# Mutating a minibinder against a Planctomycetota DNA repair methyltransferase

The starting design is a 63-residue minibinder that lays its first strand alongside a strand of the target, with its second helix resting on the neighbouring sheet. The target is methylated-DNA--[protein]-cysteine S-methyltransferase from a Planctomycetota bacterium, possibly just one domain of it.

Target sequence: MQELASAILKPDCLAGGGLRVTASPKGVRRVKMFESVPASLGKGLPGPGHPSCEILEKACAELRGYFSGEKVAFHIPLDLDGSGTSFQRRVWEALSEIPRGEFRTYGELAVRAGSPRAARAVGQAVGKNPLPVIFPCHRVISGDGRLGGFSCGVSLKVLLLELEGFALKEPGRRPSPGTRWSDLRMD

Starting binder: QDFEALLEVLPEDWVREFLKDFREESGKPGGVLVLIIEDDDDNPVVFLIKWDKNGRIHVERIR

Backbone model:
Amino acid sequence: MQELASAILKPDCLAGGGLRVTASPKGVRRVKMFESVPASLGKGLPGPGHPSCEILEKACAELRGYFSGEKVAFHIPLDLDGSGTSFQRRVWEALSEIPRGEFRTYGELAVRAGSPRAARAVGQAVGKNPLPVIFPCHRVISGDGRLGGFSCGVSLKVLLLELEGFALKEPGRRPSPGTRWSDLRMD
Amino acid sequence: QDFEALLEVLPEDWVREFLKDFREESGKPGGVLVLIIEDDDDNPVVFLIKWDKNGRIHVERIR
């Protein structure tokens, strides 16, 4: 029997967006991001010590640290049982190796995942990432320097990159998958 | 249906997507999930959600 716990976070830096975190007793199983969280929900979770799940509480605390700009690495157990092919798992592991403040192309990620000619298939595996933020798929761009897509919406991808110290060259323009990486700049 | 308690706090489209996600995350009937959220007054709201062996969803507000 699968015993799950879920919570919704609404970090200020996501500008009305948020995320749902789901954990089992073994670890975090899913993170789902939303460009908008219902207005009927409050601003955040109850603090540490909620009785429902220790894993969920740890995950939420580490994610709050990330969204505050203080946390650079996650040390939470993951539960990917029944999730992903061996190829997808290699891609997601390669994602986890991209440091905050860096990016990789899909081609570079393909090499790291052991399938150097599979950039398109790597992109599809990146799109099926069960743990956005924890597996930093927002740090992957296309080989021609375009921002690319993001399963949770391109605006959320830009917000995550901005949290990590990048800025769009032309503030105020709406980002799209065609937005080039050269339009992003380090502060 | 049995998820009406969720509709008191969440829009129907959110509930529908959430329950779809719950089934995917559980993988099979027999799963249980505790959903922890806050209302607009920052009071905790907690739901117990079960996917029984017959494929039905049962929702109980426990806080």

All structures here are computed, and the effect of each mutation is inferred from the modelled interface rather than measured.

Binder V32, V34 and I36 make backbone hydrogen bonds with target Q2, L4 and S6. Further along, binder E38, D39 and D40 pair with the backbone of a target loop at G42 and S40, while binder I37 rests against target I8 and L41. On the helix, binder W14, F18 and F22 supply aromatic packing, and E17, D21 and E25 form salt bridges with a basic patch made of target R20, R30 and K32.

Each candidate is built from and compared with the template, meaning the best design so far.

## I37A and D39F

The I37A/D39F variant looks like a worse binder than the template in the prediction. Alanine only grazes target I8 and L41, which isoleucine packs against. Binder F39 gives up the backbone bond to target G42 and leans on target S40 and L41 instead. The new aromatic contact apparently falls short of paying for what is lost.

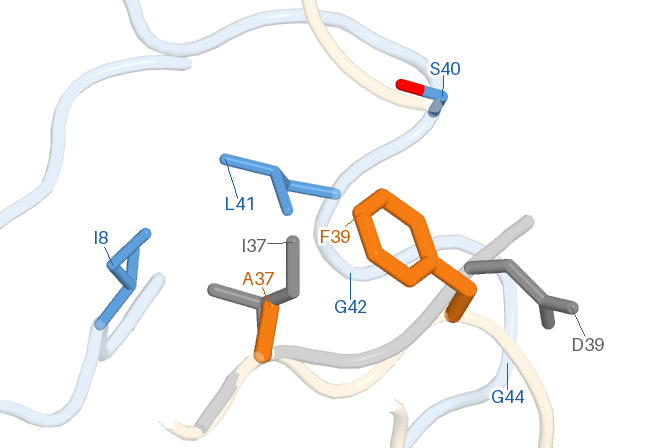
I37A and D39F near target I8, S40, L41 and G42, with old side chains gray, new ones orange and target residues blue. The close-ups each come from a single predicted structure, whose polar contacts are dashed; some don't hold up in repeat predictions, and the text doesn't count them.

## E25N

The predicted affinity class for E25N is essentially unaltered. Neutral asparagine loses the packing and salt bridge with target R30 and makes a backbone hydrogen bond with target R29. Binder E17 picks up contacts with target R20, K32 and F34, while D21 loses its bridge to target K32 and binder D39 and D40 lose their backbone bonds. These changes seem to balance, so the charge at binder position 25 looks dispensable. The template stays.

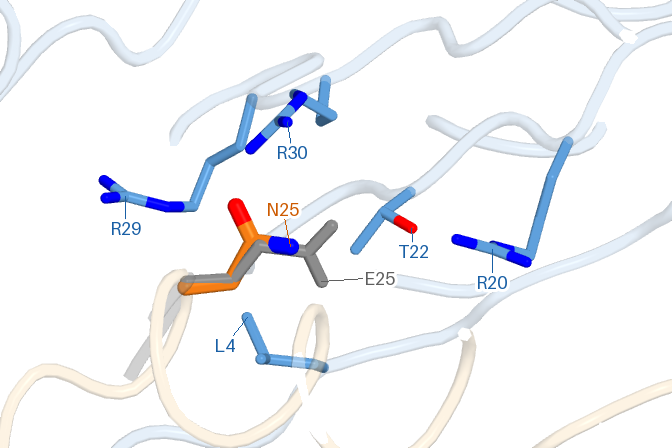
E25N beside target T22, R29 and R30.

## L10Y and E25F

With L10Y and E25F, the binder is predicted to hold the target far less tightly. In the template, L10 packs against target L41 and E25 pairs with target R30. The candidate has no reliable modelled placement, so there are no new contacts to read. Either large ring might fit poorly, and this pair cannot tell us which.

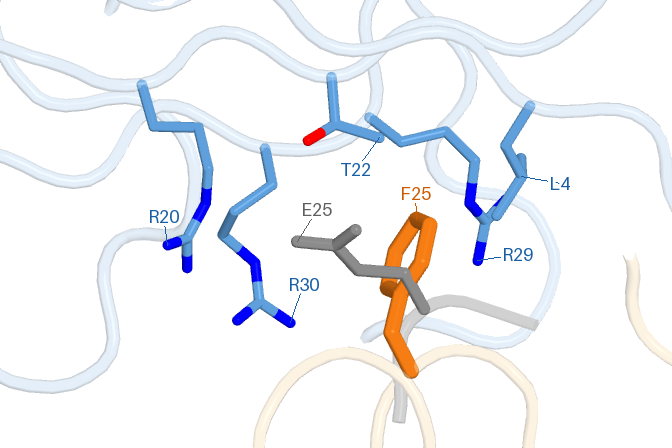
E25F with target R20, T22, R29 and R30.

## L10V and L33E

Following L10V and L33E, the binder is expected to bind more weakly. Binder V10 still reaches target L41. Binder E33 keeps leucine's contact with target L4, replaces packing on S6 with a hydrogen bond, and adds a salt bridge to R20. That sounds attractive, but a carboxylate pays to shed water when it enters an interface. This cost could be the problem, as could the shorter valine.

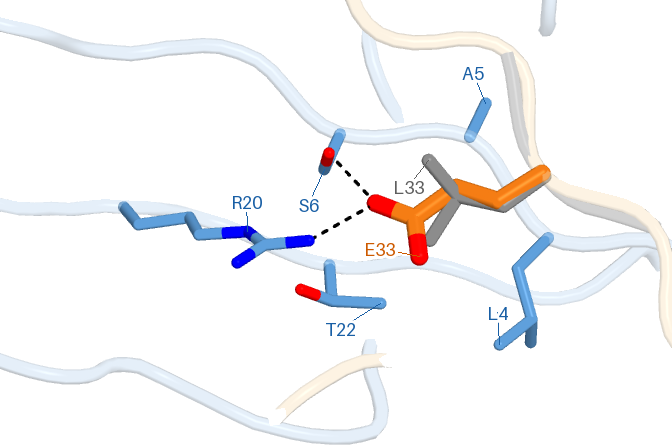
L33E among target L4, S6, R20 and T22.

## D39E

For this binder, D39E is predicted to hinder binding severely. Aspartate makes a backbone bond with target G42, whereas glutamate finds no lasting contact. Binder D40 also loses its bond to target S40, and binder I37 comes off target I8. The charge is unchanged, so the extra methylene probably alters how this end of the strand sits. Lost backbone bonds alone don't explain the size of the drop, since E25N loses the same ones.

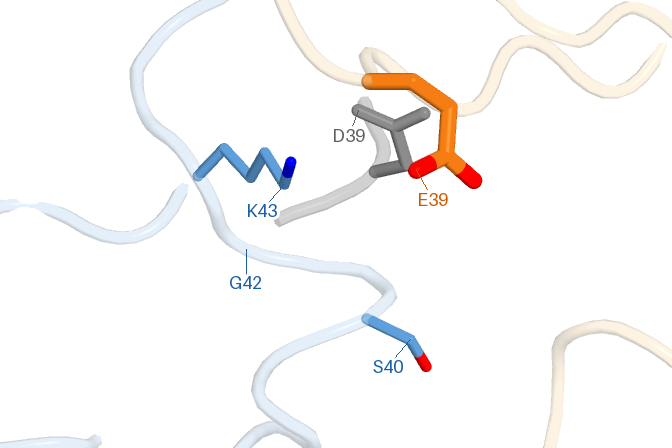
D39E next to target S40, G42 and K43.

## I37A

In the I37A variant, the modelled interaction is greatly weakened. Alanine no longer reaches target I8 and only brushes L41, and binder E38 and D39 both lose their backbone bonds to target G42. The hydrophobic side chain at position 37 therefore seems to help seat its neighbours. The penalty is larger than with D39F alongside, suggesting that F39 partly makes up for the missing packing.

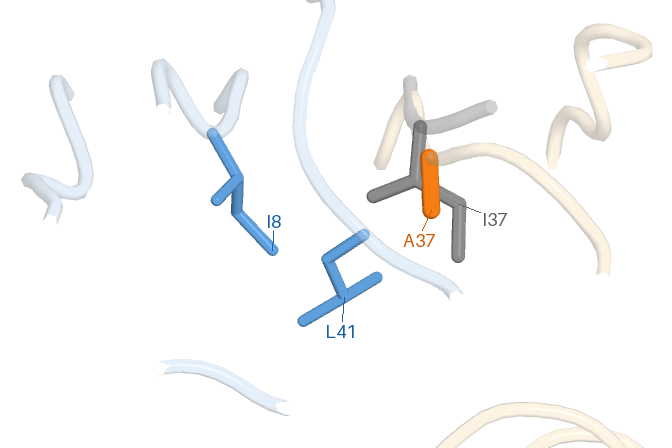
I37A facing target I8 and L41.

## I36M and I37R

The I36M/I37R variant looks like a far worse binder than the template, and the prediction cannot place it with confidence. In the template, I36 packs against target P46, H50 and S52, and I37 against target I8 and L41. Putting a charged arginine against those last two nonpolar residues is a plausible culprit, but the flexible methionine may contribute too.

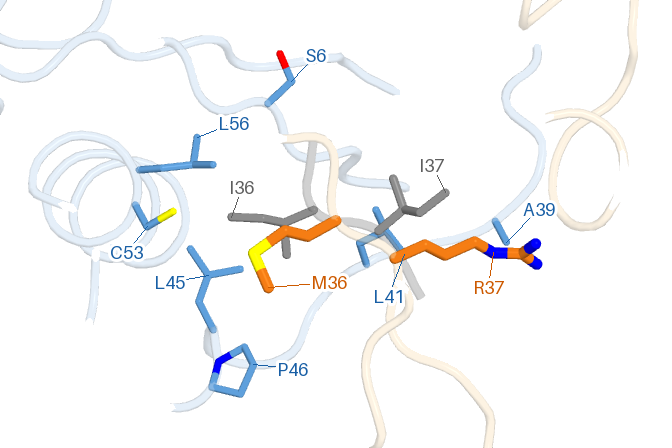
I36M and I37R with target S6, L41, L45 and P46.

## S26P and L33M

The computed affinity class for S26P with L33M is badly compromised. Binder S26 lightly touches target Q2 and L4, while proline holds no consistent contact. Binder M33 keeps target L4 but loses S6, and the distant backbone bonds from binder D39 and D40 disappear. Proline lacks an amide hydrogen and may distort the helix, though its effect cannot be separated from the methionine's.

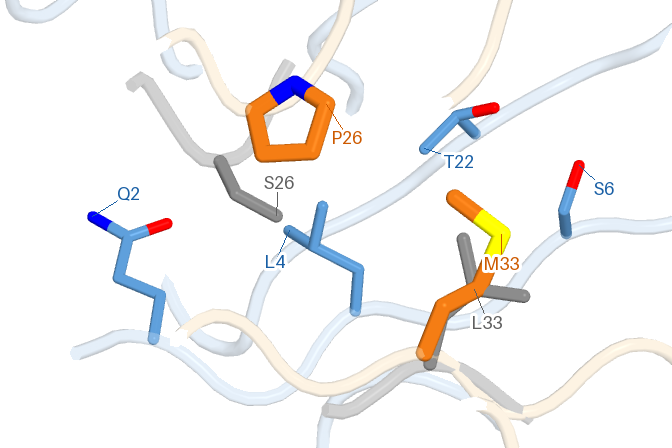
S26P and L33M near target Q2, L4, S6 and T22.

## V34R

With V34R, the binder is predicted to bind about as tightly as the template. Arginine makes the same backbone hydrogen bonds with target L4 and S6 as valine. This position appears to work through its main chain, which would explain why such a different side chain is tolerated. With no gain, the mutation is not kept.

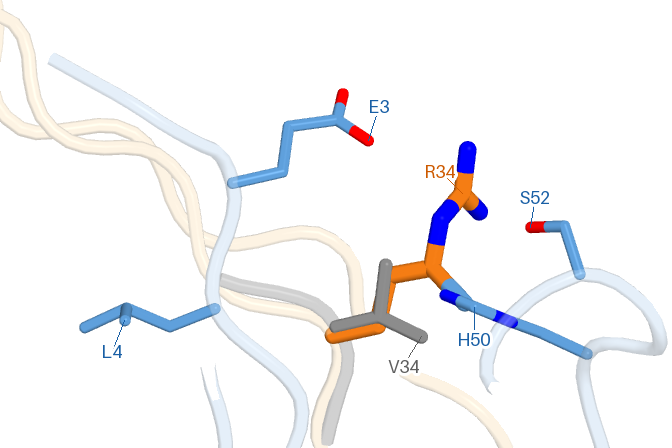
V34R with target E3, L4, H50 and S52.

## I37L

Following I37L, the binder is expected to bind more strongly. Leucine packs against target I8 and L41, just as isoleucine does, so the contacts alone don't explain the gain. The two have the same volume, but leucine branches one carbon further out and may fit this nonpolar patch more comfortably. I37L goes into the template.

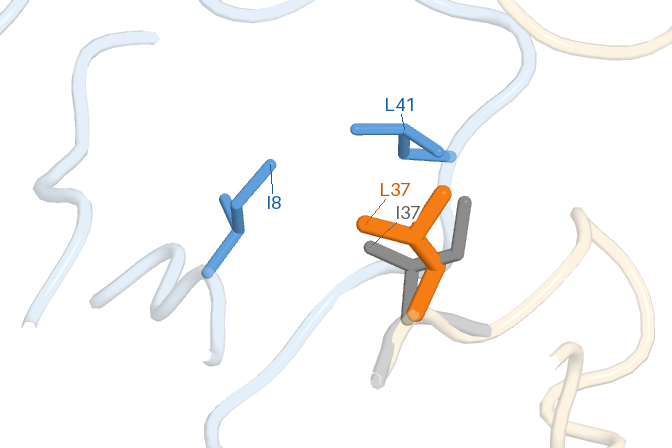
I37L against target I8 and L41.

## V9F and L35F

For this binder, V9F with L35F is predicted to hinder binding. Binder F9 loses valine's backbone hydrogen bond with target S40 and only skims P38. Binder F35 keeps the contact with target S6 and adds I8, but binder D39 and D40 lose their backbone bonds to the target loop. The added bulk may shift the binder against that loop, with either ring possibly responsible.

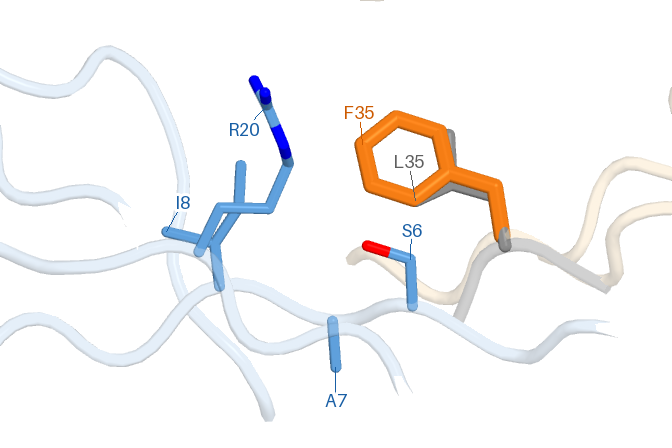
L35F beside target S6, A7, I8 and R20.

## E17F and F18Y

In the E17F/F18Y variant, the predicted interaction is drastically weakened, and no dependable bound arrangement emerges. E17F removes the carboxylate that pairs with target K32, and F18Y adds a hydroxyl to the ring that packs against target R20. Lost charge pairing or crowding could each matter, but there are no new contacts to check.

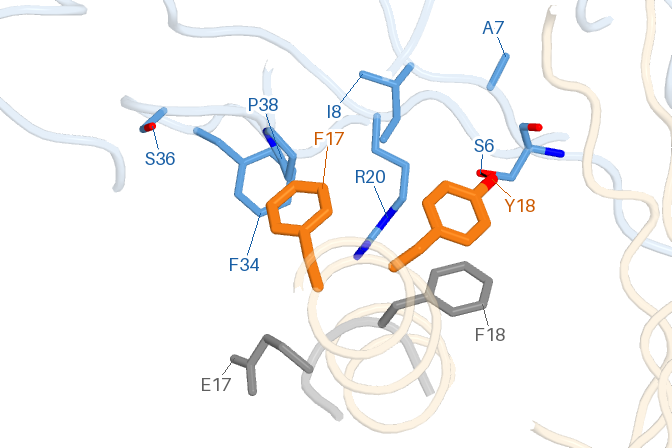
E17F and F18Y with target I8, R20, F34 and P38.

## G30V and L33W

The G30V/L33W variant is modelled as a much worse binder than the template. Binder V30 packs against target M1, which glycine hardly touches. Binder W33 extends leucine's packing on target L4 and S6 to A5 and T22, and hydrogen bonds to S6. Meanwhile, the salt bridges from binder E17 to target K32 and from binder D21 to target R30 are lost. Tryptophan may wedge the helix away, or valine may strain a backbone suited to glycine. More local contact evidently need not mean a better interface.

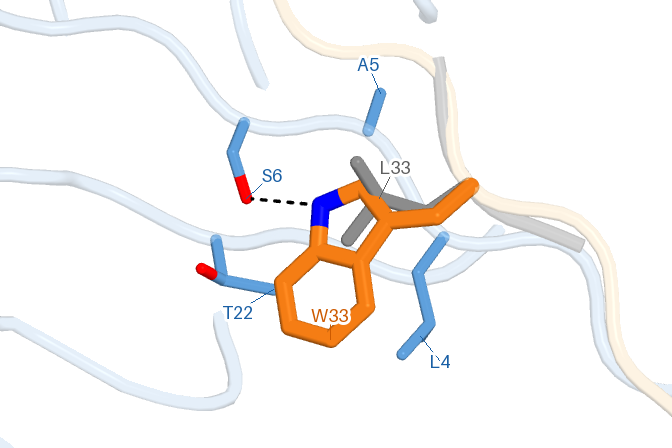
L33W among target L4, A5, S6 and T22.

## V9I and S26A

The predicted affinity class for V9I with S26A is improved. Binder I9 keeps the backbone hydrogen bond with target S40 and adds packing against L41, although binder W14 loses contact with target I8. Binder A26 grazes target Q2 and L4 as serine does. Isoleucine may cover L41 better, and alanine may stabilize the helix, but neither is tested alone. Both join I37L in the template.

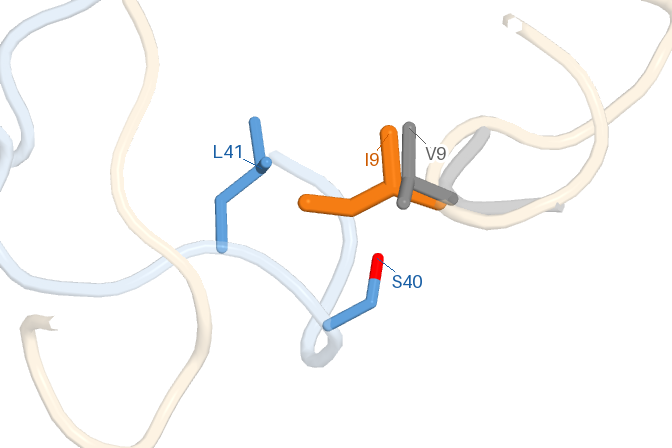
V9I beside target S40 and L41.

## A26T and I36T

With A26T and I36T, the binder is predicted to bind less tightly. Binder T26 still touches target Q2 and L4 only lightly, and T36 keeps the backbone bond to target S6. The losses fall on the helix, where binder D21 stops packing on target R30 and binder F22 leaves target L4. Threonine's low helix propensity at position 26 could account for that, though the more polar position 36 may also matter.

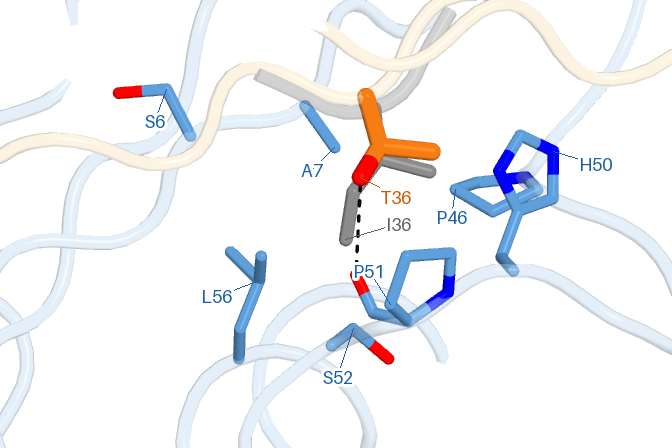
I36T with target S6, P46, H50 and S52.

## F18L

Following F18L, the binder is expected to bind about as strongly as before. Leucine packs against target R20 as phenylalanine does, while binder W14 regains target I8 and binder L33 reaches target A5. An aromatic ring seems unnecessary here, perhaps because leucine can also lie along arginine's aliphatic stem. The template keeps F18.

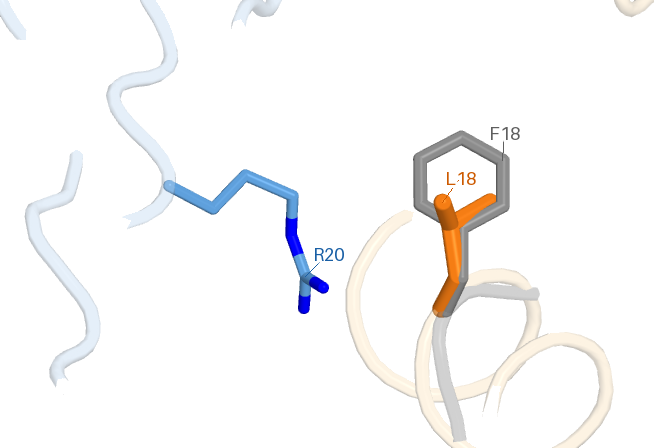
F18L against target R20.

## The resulting design

The best design carries V9I, S26A and I37L. It is predicted to bind far better than the start, with a confidently modelled interface.

Final binder: QDFEALLEILPEDWVREFLKDFREEAGKPGGVLVLILEDDDDNPVVFLIKWDKNGRIHVERIR

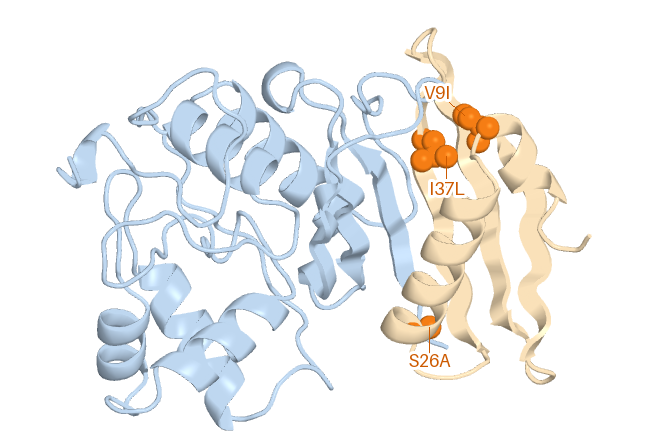
The final complex, with the target pale blue, the binder pale orange and the side chains that differ from the start as orange spheres.

## What this target wants

The predictions favor a binder strand that pairs with target Q2, L4 and S6 through positions 32, 34 and 36, then meets target G42 and S40 through positions 38 to 40. Position 34 accepts valine or arginine, but position 39 fares much better with aspartate than glutamate.

The clearest side-chain preference is for a medium-sized aliphatic residue at binder position 37, against target I8 and L41. Leucine beats isoleucine, and alanine appears too small. Binder I9 and L10 also cover target L41, with I9 favored in combination with A26.

On the helix, the favored design keeps W14 against target F34 and P38, F22 against target L4, and phenylalanine or leucine at position 18 against target R20. Acidic side chains, with D21 at the centre, face target R20, R30 and K32, although position 25 tolerates asparagine.

The predictions argue against shrinking position 37 and, more tentatively, against charge there, proline or threonine at 26, replacing L33, and adding large aromatics. Those tentative warnings all come from paired mutations. The changes that help are small adjustments in shape that leave the strand pairing intact.